The binder covers a surface of the Rap1a immunity protein domain-containing protein from Bradyrhizobium sediminis where helices bearing hydrophobic and charged side chains meet a polar loop.

Target sequence: MAKPLRLVLAAMISITFSGSVVRAEKVSEVLARTPKKTADFVAYCTDHFGDCRTIIISVDIEHLAESKPHVCTIRSKNNDVATKSIVGWLAQHKEIHGKPTRAGIGAAIKALWPC

Starting minibinder, 94 residues: DLEKLIRAVKNLGEKITKQRVPIMLSMAEEILEDLQERQENGEEDFSEEIKKAKKLISILKKIYAKLEAAGIDENSGDVSDADYEDIKALIKEL

Structure prediction before any mutation:
């Protein structure tokens, strides 16, 4: 194992910067990892807050896109606080845990920010 | 789809935040890439959709630049009335 070669390989390995953790994945890739059931989503949020926030915001964007006066949306400007509130609500409402994740998020949005 | 995303941007109104805009920008860029690939593969002429997607992306970038220039906290903060009028004008260009 040659140290000079490792320095060259380190520079060559640094080329992986093009595929590295530089920034956010495509939103579609994050959404594809969405746990199917609400209970699994709540657990997922413990270690994957960034994905959790993106998934929650994507549900809210969908509501804004279908917006009619009766469609409930997140009304907090602080998305981290909103995410924590939604996950906390879901954790406390075990009756929703068996529902699809996006439906659970929708229920939490409606409960926290009534139309 | 592109029209739904445009509607979501218009409906943001006073709830524009630095966190929401990057997510919508990423969605718009994915839509543009999909349209361009499908057109290159000969599926259909998407020239009008591609033009709309590029305009949406341009406007979202300008909105984000305004939010950054205003020094808005990523997780909170209201824009000034003057900055908000500038953002509303950008959205009207859609």
């Amino acid at each position: 194992m040659a140290k000079p070669l490792r320095l060259v390989l380190a520079a060559m390995i640094s080329i992986t910067f093009s595929g590295s953790v530089v920034r956010a994945e495509k939103v579609s890739e994050v959404l594809a990892r969405t746990p199917k059931k609400t209970a699994d989503f709540v657990a997922y949020c413990t270690d994957h807050f960034g994905d959790c926030r993106t998934i929650i915001i994507s549900v809210d964007i969908e509501h804004l896109a279908e917006s009619k006066p009766h469609v409930c949306t997140i009304r907090s400007k602080n998305n981290d606080v909103a995410t924590k509130s939604i996950v906390g609500w879901l954790a406390q409402h075990k009756e929703i845990h068996g529902k699809p994740t996006r439906a659970g998020i929708g229920a939490a949005i409606k409960a926290l920010w009534p139309c | 789809d592109l029209e739904k995303l445009i509607r979501a941007v218009k409906n943001l109104g006073e709830k524009i935040t630095k966190q929401r805009v990057p997510i919508m920008l990423s969605m718009a860029e994915e839509i543009l890439e999909d349209l361009q690939e499908r057109q290159e593969n000969g599926e259909e002429d998407f020239s009008e959709e591609i033009k709309k997607a590029k305009k949406l992306i341009s406007i979202l970038k300008k909105i984000y630049a305004k939010l950054e220039a205003a020094g808005i906290d990523e997780n909170s903060g209201d824009v000034s009335d003057a900055d908000y009028e500038d953002i509303k004008a950008l959205i009207k260009e859609l």

All structures and binding effects described here are computed, not measured. Each trial makes substitutions in the parent, the best binder so far, which stays in place unless a new parent is named.

Q: Binder Ala8, in helix 1, rests against target Leu64 and Ala65. What does p.Ala8Val do?

A: It is expected to reduce affinity. Valine also reaches target Ile61, but binder Asn11 loses its hydrogen bond to the target backbone. The branched side chain may hinder the helix's close approach.

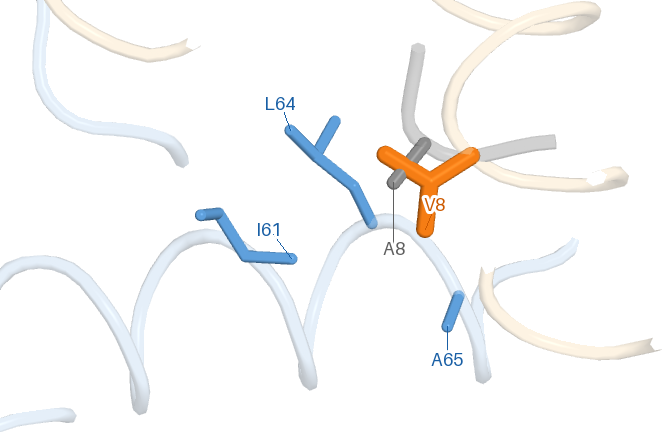
p.Ala8Val beside target Ile61, Leu64 and Ala65, with the old side chain gray, the new one orange and target residues blue. In every panel, a dashed line is a polar contact in that particular model; a bond that most other predictions lack is treated as absent in the text.

Q: Ala8 lies on target Leu64 and Ala65, while binder loop residues Gln19 and Asn75 hydrogen-bond along target Asn78, Asn79 and Asp80. What follows from combining p.Ala8Ile, p.Gln19Tyr and p.Asn75Glu?

A: The set is expected to reduce affinity. Isoleucine trades target Leu64 for Ile61, tyrosine lies along the target loop, and glutamate loses the asparagine's hydrogen bonds. That loss may contribute, but no substitution is isolated.

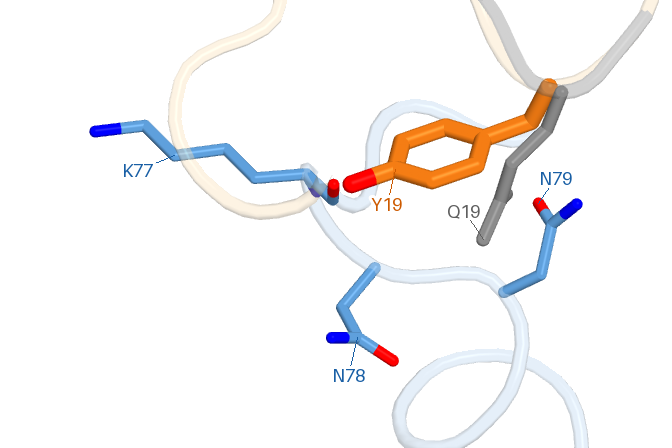
p.Gln19Tyr near target Lys77, Asn78 and Asn79, with the old binder overlaid on the new pose.

Q: Gln19 hydrogen-bonds to target Asn79. How does p.Gln19Asn fare?

A: Expected to enhance affinity, it gives the new parent. The residue now bonds to Asn79 through its own backbone, and a shorter side chain may let the loops fit together better.

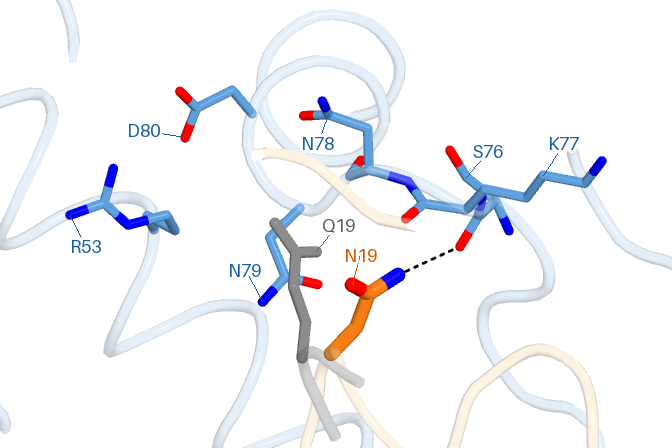
p.Gln19Asn with target Arg53 and Ser76 through Asp80.

Q: In helix 2, binder Ile23 touches target Ile57 and Ile61. What about p.Ile23Val?

A: Predicted affinity is essentially unchanged. Valine keeps both contacts, so the extra methyl group seems dispensable.

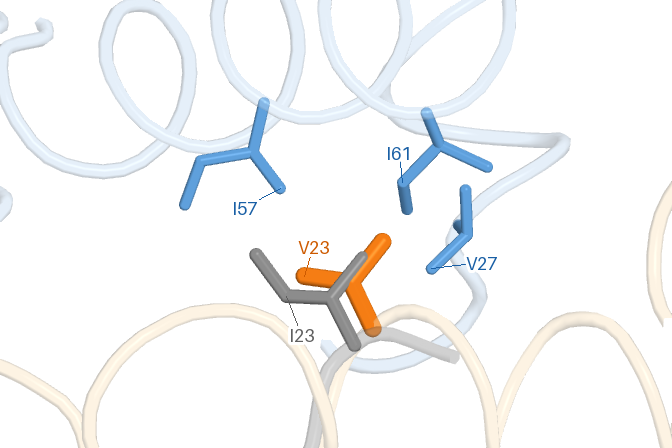
p.Ile23Val with target Val27, Ile57 and Ile61.

Q: Binder Arg20, in helix 2, touches target Ile57, salt-bridges to Asp60 and bonds to the Ile74 backbone. Binder Ile23 meets target Ile57 and Ile61, and loop residue Gly77 has no stable partner. What do p.Arg20Tyr, p.Ile23Val and p.Gly77Ser do together?

A: They are expected to enhance affinity, and all three enter the new parent. In a shifted pose, tyrosine hydrogen-bonds to target Asp60 and contacts Ile57, Ile61 and Asn79. Valine adds target Val27, and serine pairs backbones with target Lys77. A ring tipped with a hydroxyl plausibly suits this partly hydrophobic, partly acidic patch, though this trial cannot divide the credit.

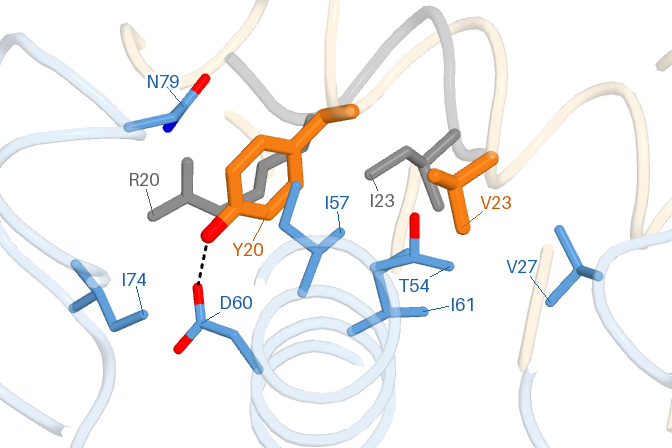
p.Arg20Tyr and p.Ile23Val with target Val27, Ile57, Asp60, Ile61 and Asn79.

Q: Binder loop residue Thr17 hydrogen-bonds to target Asn79. What comes of p.Thr17Asn?

A: Affinity is expected to stay about level. Asparagine makes the same link, suggesting that either small polar residue serves.

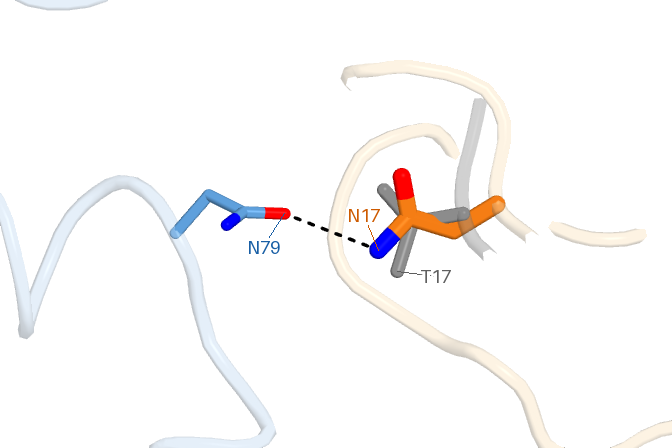
p.Thr17Asn beside target Asn79.

Q: Binder Val23 sits among target Val27, Ile57 and Ile61. What is the effect of p.Val23Phe?

A: It is expected to reduce affinity sharply. The ring adds target Thr54, but binder Asn19, Ser26 and Met27 each lose a contact. An aromatic group here may unsettle its neighbours.

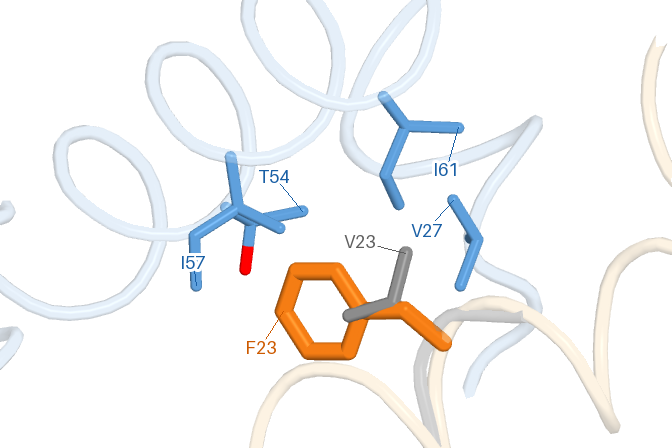
p.Val23Phe with target Val27, Thr54, Ile57 and Ile61.

Q: Binder loop residue Glu74 only grazes target Asn79. Does p.Glu74Thr change anything?

A: Little change in affinity is predicted. Threonine is just as peripheral, which probably explains the result.

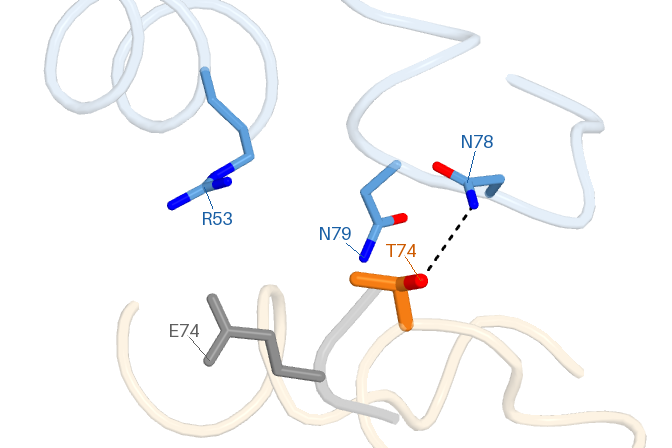
p.Glu74Thr near target Arg53, Asn78 and Asn79.

Q: Binder Tyr20 contacts target Ile57, Ile61 and Asn79 and hydrogen-bonds to Asp60. What happens with p.Tyr20Gln?

A: This is expected to reduce affinity greatly. Glutamine only skims the surface and lacks the Asp60 bond, suggesting that the ring and its hydroxyl provide an anchor.

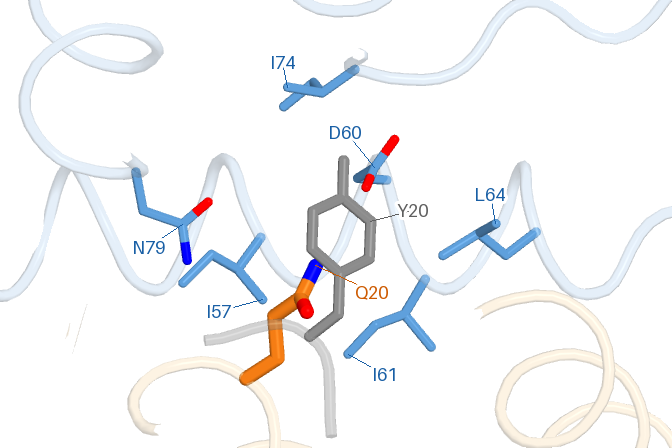
p.Tyr20Gln with target Ile57, Asp60, Ile61 and Asn79.

Q: Binder Thr17 bonds to target Asn79 and Tyr20 to target Asp60, while Tyr20 and Val23 cover target Ile57 and Ile61. How do p.Thr17Arg, p.Tyr20Arg and p.Val23Trp fare together?

A: The trio is expected to reduce affinity. Binder Arg17 finds no lasting partner, Arg20 salt-bridges to target Asp60, and Trp23 leaves target Val27 and Ile61 for Arg53 and Thr54. The new contacts apparently fail to repay the losses, but individual effects are unresolved.

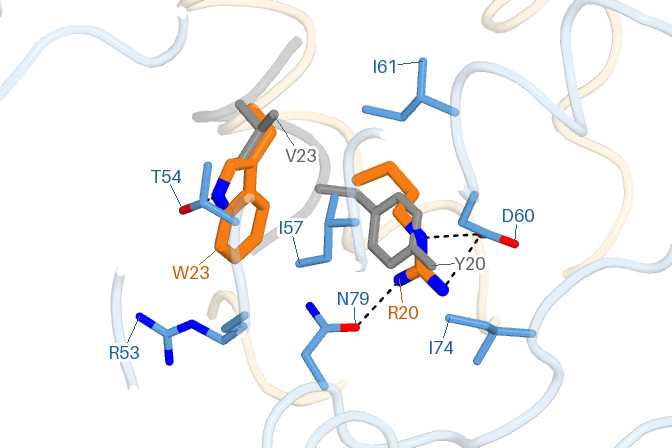
p.Tyr20Arg and p.Val23Trp with target Arg53, Thr54, Ile57, Asp60 and Ile61.

Q: Binder Met24, in helix 2, leans on target Ile61. What does p.Met24Phe bring?

A: The substitution is expected to enhance affinity and joins the new parent. Phenylalanine still meets Ile61, while the pose shifts, bringing binder Leu12 onto target Leu64 and binder Val23 onto target Ser58. The rigid ring may seat the helices better, even though binder Lys15 loses its salt bridge to target Asp60.

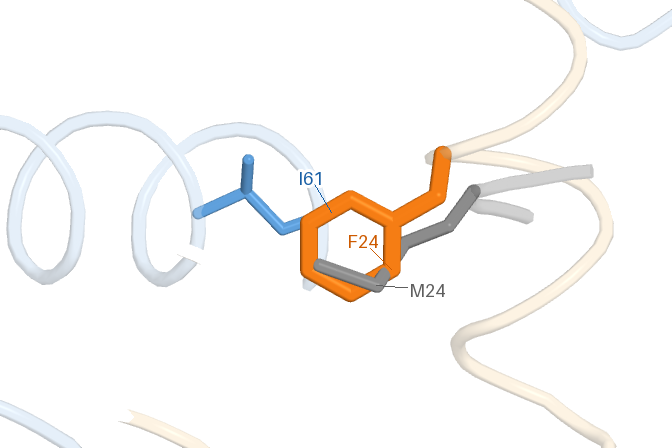
p.Met24Phe beside target Ile61.

Q: In helix 1, binder Arg7 bonds to the backbone of target Ala65, and Leu12 touches target Leu64. Binder loop residue Ser76 brushes target Lys77. What follows from p.Arg7Lys, p.Leu12Lys and p.Ser76Asn?

A: Together they are expected to reduce affinity. The pose moves, Lys7 lacks the backbone bond, and Asn76 has no stable contact. Lys12 gains a salt bridge to target Asp60 and bonds to Thr73 and Ile74. Placing a charge against hydrophobic Leu64 may be costly, although that substitution is not tested alone.

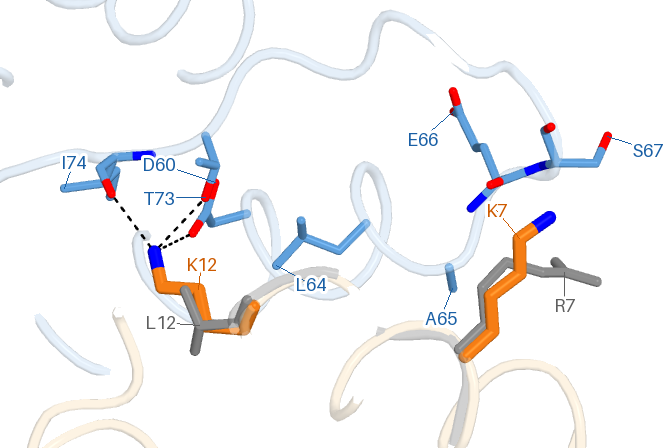
p.Arg7Lys and p.Leu12Lys near target Asp60, Leu64, Ala65, Thr73 and Ile74, with the old binder overlaid on the new pose.

Q: Binder Asn19 touches target Arg53 and hydrogen-bonds to Asn79. What about p.Asn19Gly?

A: Glycine is expected to reduce affinity substantially. It loses both contacts and merely grazes target Ile57, while binder Glu74 loses a salt bridge to Arg53. Greater loop flexibility may add to the cost.

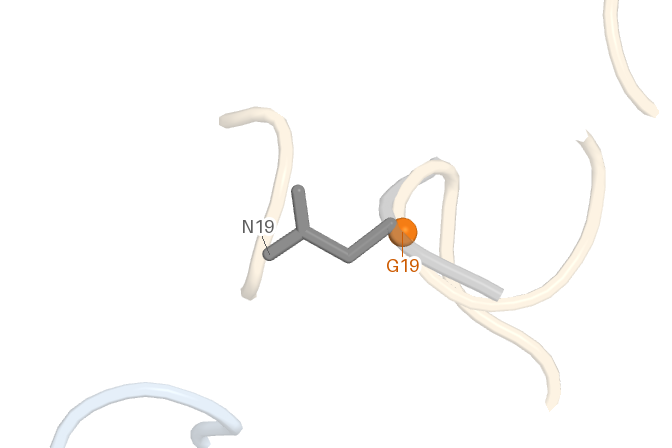
p.Asn19Gly with the old binder overlaid on the new pose and no target residue near enough to draw.

Q: Binder Ser26, in helix 2, touches target Val27. How does p.Ser26Asn fare?

A: Expected affinity stays about the same. Asparagine also reaches target Ser28, a contact that apparently adds little.

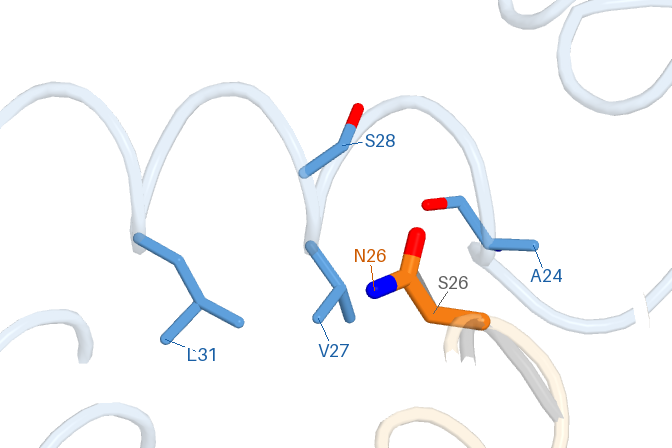
p.Ser26Asn near target Val27 and Ser28, with the old binder overlaid on the new pose.

Q: Binder Tyr20 covers target Ile57 and Ile61 and bonds to Asp60. What does p.Tyr20Glu do?

A: It is expected to reduce affinity by a wide margin. In a shifted pose, glutamate keeps Ile57 but puts a negative charge near Asp60. Repulsion probably compounds the loss of the ring.

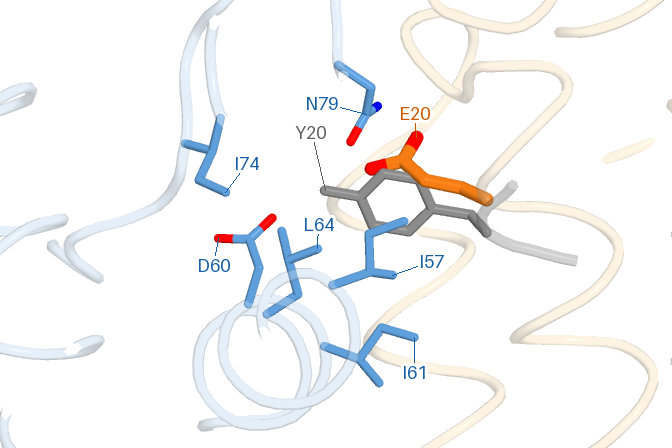
p.Tyr20Glu with target Ile57, Asp60 and Ile61.

Q: Binder Lys4, in helix 1, scarcely reaches target Ala65. What comes of p.Lys4Arg?

A: Arginine is expected to reduce affinity. It settles against Ala65, while binder Glu74 loses its salt bridge to target Arg53. The local contacts do not explain the result.

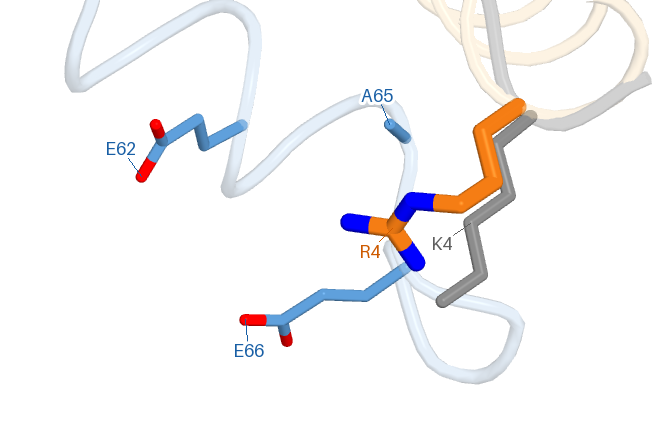
p.Lys4Arg near target Glu62, Ala65 and Glu66.

Q: Binder Arg7 hydrogen-bonds to the backbone of target Ala65. What does p.Arg7Lys do alone?

A: Though it keeps the charge, it is expected to reduce affinity. Lysine loses the bond and only brushes target Leu64, Ala65 and Ser67, so arginine's reach and hydrogen-bonding geometry probably matter.

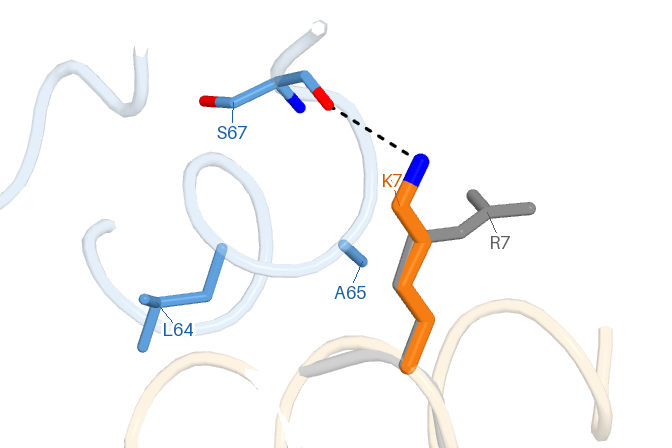
p.Arg7Lys near target Leu64, Ala65 and Ser67, with the old binder overlaid on the new pose.

Q: Binder Asn75 touches target Asn78 and hydrogen-bonds with Asn79 and Asp80. What happens with p.Asn75Phe?

A: The change is expected to reduce affinity. The pose shifts and phenylalanine retains only Asn78, probably because a nonpolar ring cannot replace the amide's hydrogen bonds.

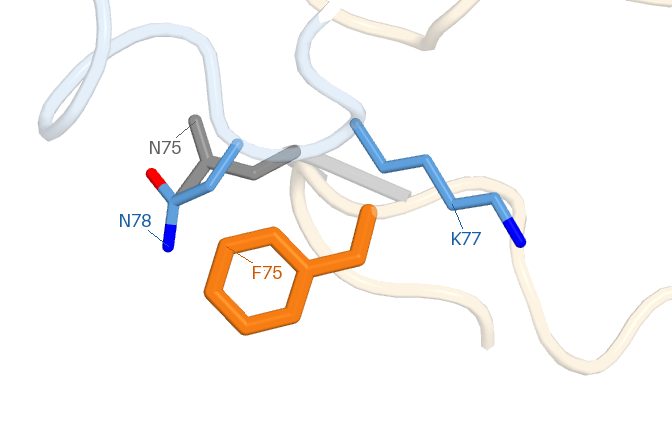
p.Asn75Phe near target Lys77 and Asn78, with the old binder overlaid on the new pose.

The best design carries p.Gln19Asn, p.Arg20Tyr, p.Ile23Val, p.Met24Phe and p.Gly77Ser. Together these are expected to enhance affinity greatly over the start, and the interface is predicted with confidence.

Final sequence: DLEKLIRAVKNLGEKITKNYVPVFLSMAEEILEDLQERQENGEEDFSEEIKKAKKLISILKKIYAKLEAAGIDENSSDVSDADYEDIKALIKEL

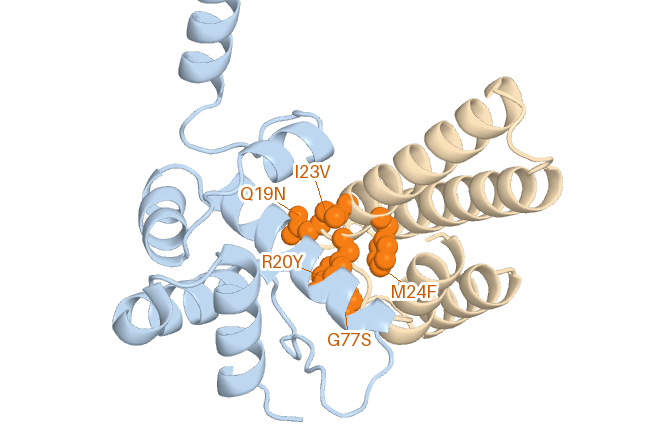
The final complex, with the target pale blue, the binder pale orange and side chains that differ from the start as orange spheres.

Against this target, the predictions favor a hydrophobic centre over target Ile57 and Ile61. The binder supplies it with Tyr20, whose hydroxyl also reaches target Asp60, valine or isoleucine at 23, and phenylalanine at 24. Beside target Leu64 and Ala65, they favor a small binder Ala8 and a hydrogen-bonding Arg7. Facing target Asn79 and Asp80, they favor short polar side chains, especially binder Asn19 and Asn75.

Binder positions 17, 26 and 74 tolerate the polar substitutions tried. The predictions argue against branched residues at 8, arginine at 4, lysine at 7 and phenylalanine at 75, and most strongly against glycine at 19, phenylalanine at 23, and glutamine or glutamate at 20.